Variants of a minibinder against an abasic site processing protein

The starting design was a helical, 63-residue minibinder that lay against the abasic site processing protein of Gammaproteobacteria, mainly through its third and fourth helices. No experimental measurements were used; all structures and binding effects were computational predictions.

Target sequence: MCGRFAQYRSRDDYFAALGIASDEITHDSQPIGRYNVAPGTRVLLLNARAGSLSLDPVHWGYAPGWWQKPPLINARSETAASGRMFASLWQHGRAIVMADGWYEWQREGSHKQPWFLYHHSREPLFFAAIGNAPYDKANDQEGFVIVTAASDKGLVDIHDRWPLVLTPDAALAWLDPATTADEACDLAHKGARKADEFHWHPVSTAVGNPKNQGADLIKESAPAD

Starting binder sequence: SFEARLKGYPPEVVRRGKKILRKYVARGEDEFADQFLDQLYNLVKQGTPDEELSKFLKAYEKD

The predicted pose of the binder on its target:
Amino acid sequence: MCGRFAQYRSRDDYFAALGIASDEITHDSQPIGRYNVAPGTRVLLLNARAGSLSLDPVHWGYAPGWWQKPPLINARSETAASGRMFASLWQHGRAIVMADGWYEWQREGSHKQPWFLYHHSREPLFFAAIGNAPYDKANDQEGFVIVTAASDKGLVDIHDRWPLVLTPDAALAWLDPATTADEACDLAHKGARKADEFHWHPVSTAVGNPKNQGADLIKESAPAD
Amino acid sequence: SFEARLKGYPPEVVRRGKKILRKYVARGEDEFADQFLDQLYNLVKQGTPDEELSKFLKAYEKD
Repeated sequence: MCGRFAQYRSRDDYFAALGIASDEITHDSQPIGRYNVAPGTRVLLLNARAGSLSLDPVHWGYAPGWWQKPPLINARSETAASGRMFASLWQHGRAIVMADGWYEWQREGSHKQPWFLYHHSREPLFFAAIGNAPYDKANDQEGFVIVTAASDKGLVDIHDRWPLVLTPDAALAWLDPATTADEACDLAHKGARKADEFHWHPVSTAVGNPKNQGADLIKESAPAD
Repeated sequence: SFEARLKGYPPEVVRRGKKILRKYVARGEDEFADQFLDQLYNLVKQGTPDEELSKFLKAYEKD
């Protein structure tokens, strides 16, 4: 399950990695600088729901009126397209989270060790997402979820869900309004980064508190003094 | 397995979790079961306090 990630590059860096011209979307040139993005916060979400590329702040969490449980933050790629919960969002609300890595916690008895996962080349990550963007106050269904896939066998202690990380070309196809729901299912399989493309290292437990921010959070932890 | 992932939690939490999961499976509500499992396992991995975990379970028990 993806429940925490980093989005710290500039918008220009993410657009360059996607092959998008930097003037395609009006934007701030400063680094986004978020090293500890948590559910329930607003996240810059790349979408084309209005017919052209847009980058909008959207609530990470989906709790429509018929859902009276803790907000949804992920959707399983294996069932989202055909299931009643997400089928409409899969067809009409595909989006991309630009990221630099994500965090997973490994439970070791009473200790919980966070790990930071990233592409071995240090290139940006593009998480497949579905949701309602751009947000309209008249629409009480604002929010998005990150699409997940089963983790590969290469990560023994992670039997859980990973974020569906798309290649840049697959991410653009995912966003394209002309892409059908069935084609998006193909992208979720064929356009996904493989588990052996990722590296990971342990990080400070400071990341557990979502109020902690800053570049030190992604640094490999040293042995305790 | 489900029980292995909840090892070290109070038997009440395990019992409530199994009952919720069986409810959704019996109703053919696989997406609800998936969401329940994914959120429950995340909370367990993070070492969520018993009180917060109980509130989470209560939200899923109400329907």

On binder helix 3, Glu31, Phe32 and Gln35 gathered around target Met85, Asp34 and Asp38 paired with target Arg76, and Asn42 and Lys45 reached target Met1 and Glu104, respectively. Helix 4 covered the target loop bearing Trp67, Lys69 and Pro70. Each variant was compared with the template, the best design up to that point.

The first variant combined Asp34Ile and Tyr60Asp. Asp34 had formed a salt bridge with target Arg76, and Tyr60, on helix 4, had rested against target Trp67, Lys69 and Pro70. With both mutations, predicted affinity held, and the template stayed. Ile34 still touched Arg76, while Asp60 paired with Lys69, so one salt bridge may have offset the loss of another.

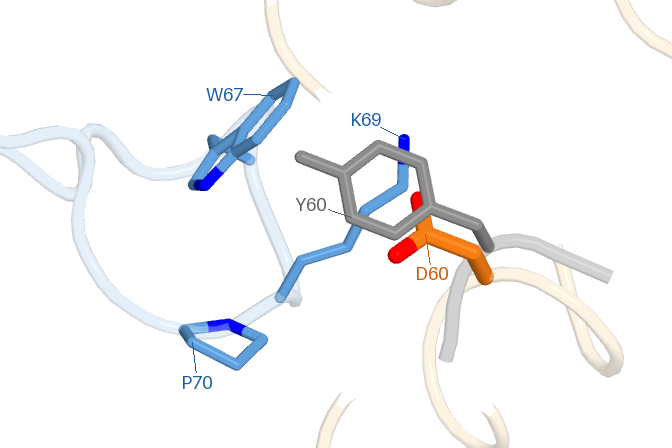
Tyr60Asp beside target Trp67, Lys69 and Pro70, with the old side chain gray, the new one orange and target residues blue. Only one of the repeated predictions is pictured each time, with dashes for its possible hydrogen bonds; the description keeps to bonds found in a majority of the models.

Lys45Leu replaced the helix 3 lysine that formed salt bridges with target Glu104 and Asp160. In predicted binding, the variant was essentially unchanged and was not kept. Leucine only grazed target Trp105, Arg107, Lys112 and His159, suggesting that the bridges had brought little net benefit.

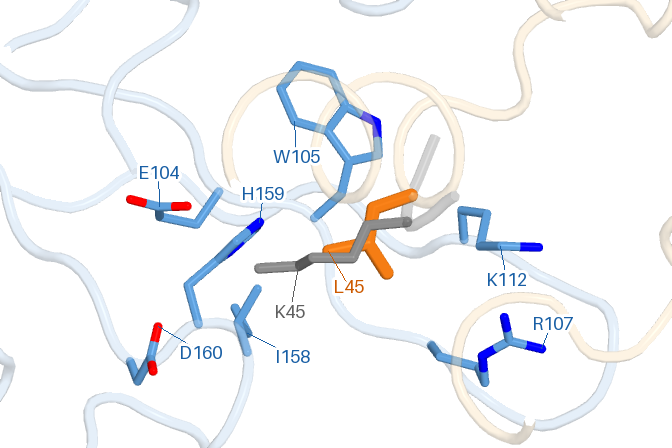
Lys45Leu near target Glu104, Trp105, His159 and Asp160.

Lys45Ser put a small polar residue in place of the same bridging lysine. The predicted change in binding was an increase, and this variant became the template. Serine made only glancing contact with target Trp105 and Lys112. New contacts therefore did not explain the gain, although a short side chain may be easier to accommodate here than lysine or leucine.

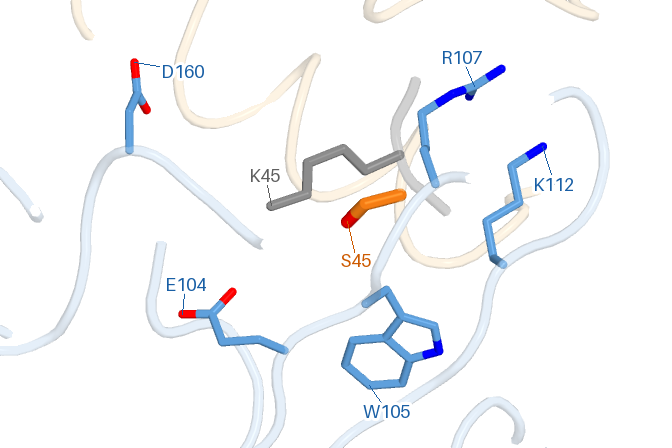
Lys45Ser near target Glu104, Trp105, Lys112 and Asp160.

Tyr24Asp and Gln35Tyr came together. Tyr24, on helix 2, had brushed target Lys69, while Gln35 had touched target Leu72 and Met85 and hydrogen-bonded to the Asn74 backbone. With both present, the binder's modelled hold tightened, and both were carried forward. Asp24 remained peripheral, but Tyr35 settled among target Leu72, Ala75, Arg76 and Phe86 and bonded to the Arg76 backbone. Binder Gln39 also gained contacts. Fuller packing may have helped, but neither mutation could be credited alone.

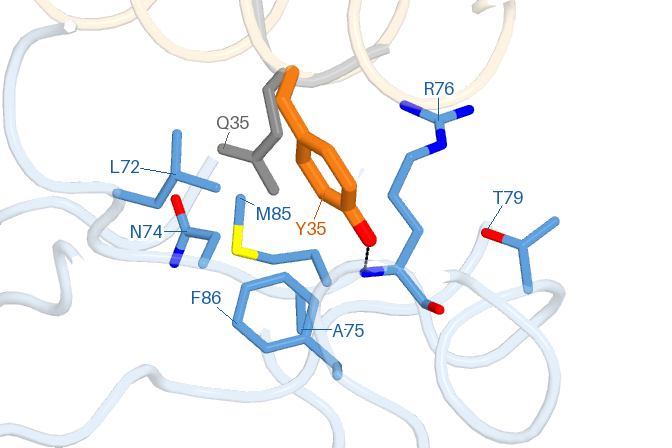
Gln35Tyr among target Leu72, Asn74, Arg76, Met85 and Phe86.

Gln39Arg altered a helix 3 residue that touched target Leu72 and hydrogen-bonded to the backbone of Pro70 and Pro71. Applied to the template, it was predicted to be neutral and was not adopted. Arginine lay against target Ile73 instead, perhaps compensating for the lost bonds.

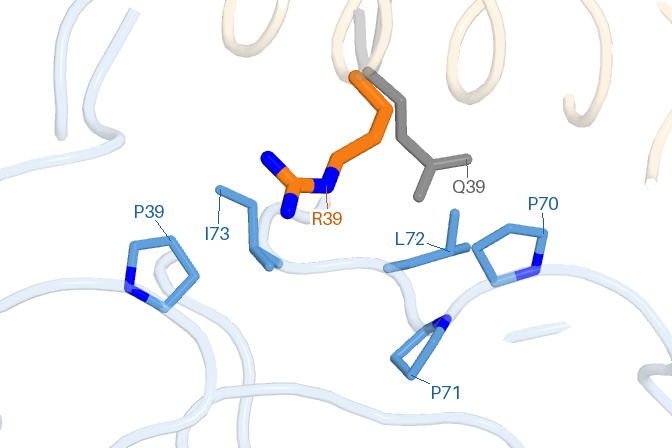
Gln39Arg beside target Pro70, Pro71, Leu72 and Ile73.

Tyr35Leu removed the ring lodged among target Leu72, Ala75, Arg76 and Phe86. After this mutation, computed affinity held, leaving the template as it was. Leucine contacted target Leu72, Met85 and Phe86, while binder Asp34 lost its salt bridge to Arg76. This largely nonpolar patch apparently did not require an aromatic ring.

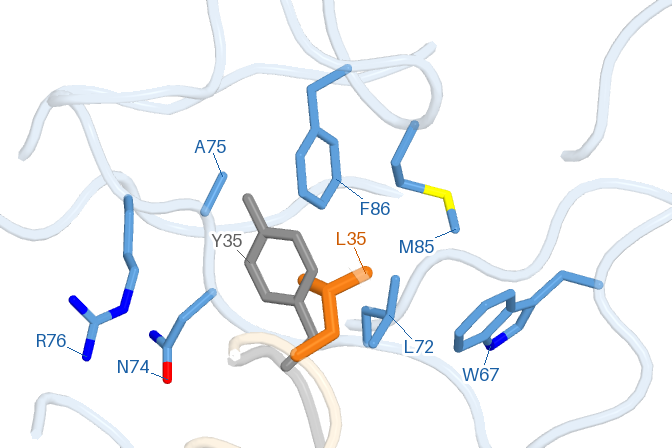
Tyr35Leu among target Leu72, Arg76, Met85 and Phe86.

Glu31Asp and Asp38His changed two helix 3 acids. Glu31 had touched target Gly83 and hydrogen-bonded to the backbone of Arg84 and Met85; Asp38 had touched target Met1 and paired with Arg76. In predicted binding, the variant was severely impaired and was dropped. The binder shifted, with Asp31 bonding to target Thr79 and His38 meeting target Met1 and Arg161. The shorter acid probably could not reach the loop backbone, and histidine offered Arg76 no negative charge; either loss could have dominated.

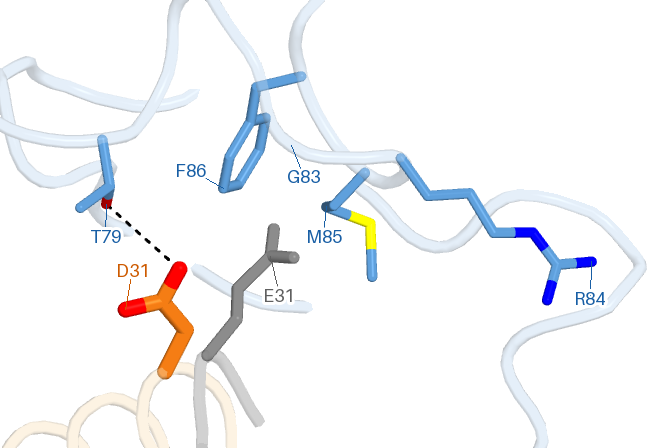
Glu31Asp near target Thr79, Gly83, Arg84 and Met85.

Gln39Ser and Ser45Ala trimmed two side chains, the first engaged with target Pro70, Pro71 and Leu72, the second just reaching target Trp105 and Lys112. The predicted change in binding was negligible, and neither was kept. Ser39 scarcely met Leu72, Ala45 sat much as serine had, and binder Gln46 gained a bond to the target Gly3 backbone. The hydroxyl at position 45 thus seemed dispensable.

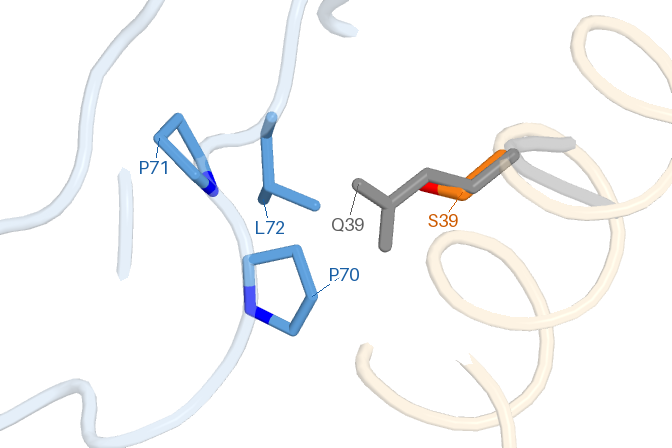
Gln39Ser beside target Pro70, Pro71 and Leu72.

Asp63Glu lengthened the binder's terminal residue, which formed a salt bridge with target Lys69. With glutamate present, the modelled hold stayed about the same, and the template kept aspartate. Glu63 found no lasting partner, suggesting that this ion pair at the chain end contributed little.

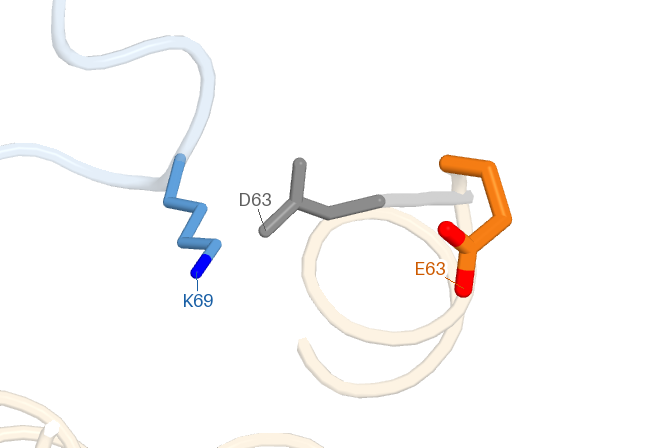
Asp63Glu near target Lys69.

Ala59Val enlarged a helix 4 residue resting on target Pro70. Applied to this binder, it was predicted to be neutral and was not retained. Valine additionally reached target Lys69, but binder Tyr35 lost its contact with target Ala75 and its bond to the Arg76 backbone, possibly cancelling any benefit.

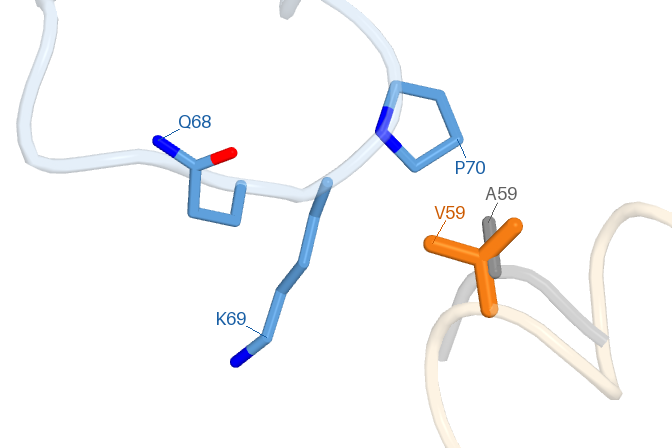
Ala59Val beside target Gln68, Lys69 and Pro70.

Tyr35Gln and Tyr41Ser removed two helix 3 rings. Tyr35 had occupied the patch around target Leu72 and Phe86, while Tyr41 had touched target His159 and bonded to the Trp105 backbone. Following these mutations, predicted affinity held, and the template was unchanged. Gln35 contacted target Leu72, Met85 and Phe86 and bonded to the Asn74 backbone, and Ser41 bonded to His159. These substitute interactions may have made up for the rings.

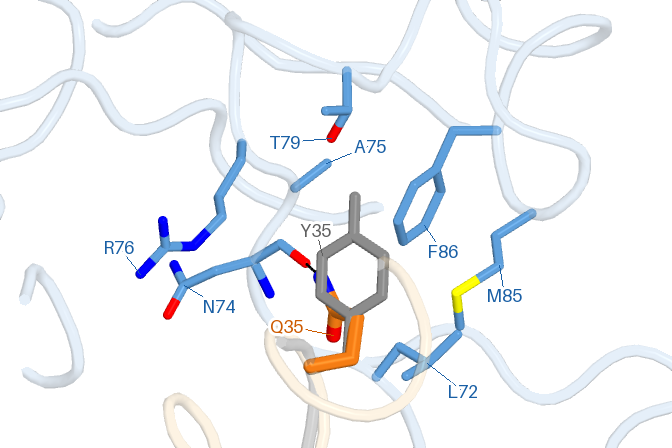
Tyr35Gln among target Leu72, Asn74, Arg76, Met85 and Phe86.

Ser45Glu placed an acid where serine had lightly touched target Trp105 and Lys112. In computed binding, the variant was impaired, so serine stayed. Glu45 contacted Trp105 and bonded to target His159, but it lay close to the negative charge of target Glu104, and binder Tyr41 lost its contacts with Trp105 and His159. Repulsion and crowding were both plausible causes.

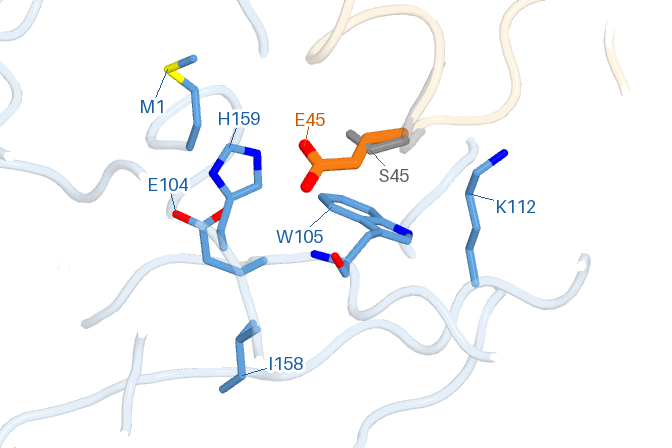
Ser45Glu near target Glu104, Trp105, Lys112 and His159.

Asn42Val replaced a helix 3 amide that hydrogen-bonded to target Asn74. The predicted change in binding was an increase, making this variant the template. Valine nestled against target Met1 and Ile73, whose nonpolar side chains probably suited it better than asparagine. Nearby, the binder gained hydrogen bonds to the target backbone at Ile73 and Gly3 and lost those at Pro70 and Trp105.

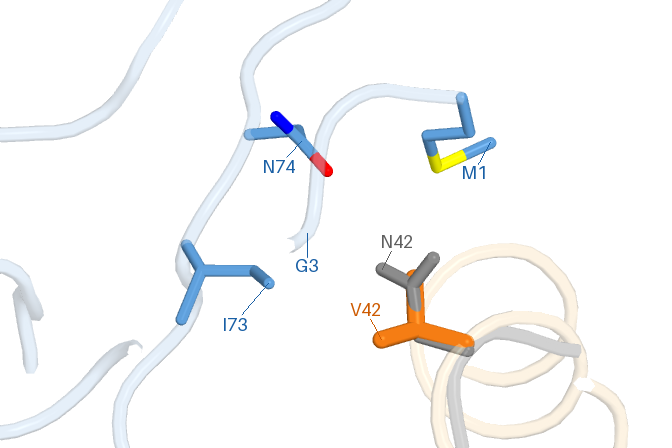
Asn42Val among target Met1, Gly3, Ile73 and Asn74.

Asp38Tyr exchanged the acid that touched target Met1 and paired with Arg76 for an aromatic residue. With tyrosine present, the modelled hold loosened greatly, and the mutation was discarded. Tyr38 contacted target Met1 and Asn74 and bonded to Arg161, but the salt bridge vanished, and binder Glu31 lost its grip on target Gly83, Arg84 and Met85. As with histidine, a ring seemed a poor substitute for the compact acid.

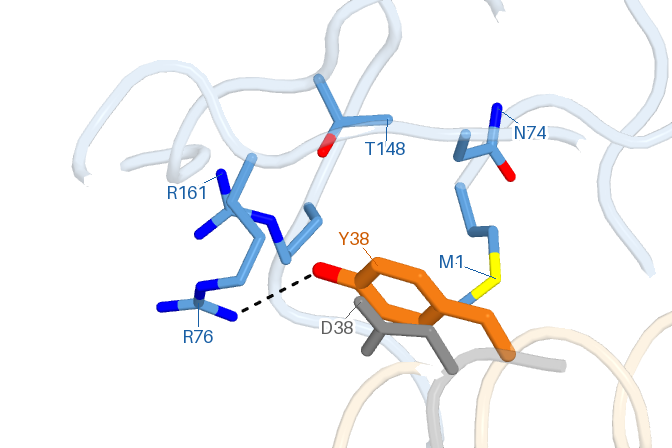
Asp38Tyr among target Met1, Asn74, Arg76 and Arg161.

Arg5Trp and Ala59Tyr introduced two large rings. Arg5, on helix 1, had sat near the similarly charged target Arg76, and Ala59 against target Pro70. Applied to the template, the pair was predicted to be strongly detrimental and was not kept. Trp5 met target Ile158 and Tyr59 covered target Lys69 and Pro70, while binder Tyr60 lost contact with target Trp67 and Pro70. Tyr59 may have displaced its neighbour, although a cost from Trp5 could not be excluded.

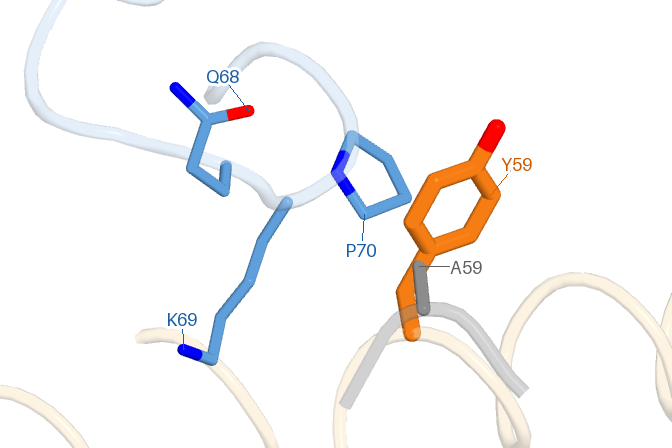
Ala59Tyr beside target Gln68, Lys69 and Pro70.

The best design overall carried Tyr24Asp, Gln35Tyr, Asn42Val and Lys45Ser. It was predicted to bind far better than the starting design, and its interface was modelled with confidence.

Final binder sequence: SFEARLKGYPPEVVRRGKKILRKDVARGEDEFADYFLDQLYVLVSQGTPDEELSKFLKAYEKD

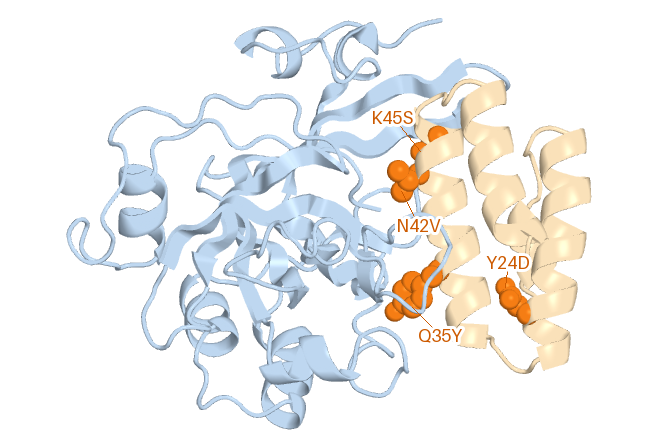
The final complex, with the target pale blue, the binder pale orange and side chains that differ from the start as orange spheres.

Overall, the predictions favored an interface carried by binder helix 3, with Asp38 paired to target Arg76 and Glu31 reaching the backbone of target Arg84 and Met85. They preferred nonpolar valine at position 42, against target Met1 and Ile73, and a small uncharged residue at position 45. Tyrosine at position 35 filled the patch around target Leu72 and Phe86, though leucine served about equally well, as did glutamine alongside Ser41. Positions 39 and 63 tolerated the changes tried. On helix 4, Phe56, Tyr60 and a small residue at position 59 covered the target loop around Pro70. The predictions argued against a ring at position 38 and an acid at position 45 and, less certainly because these came in pairs, against shortening Glu31 or placing large aromatics at positions 5 and 59.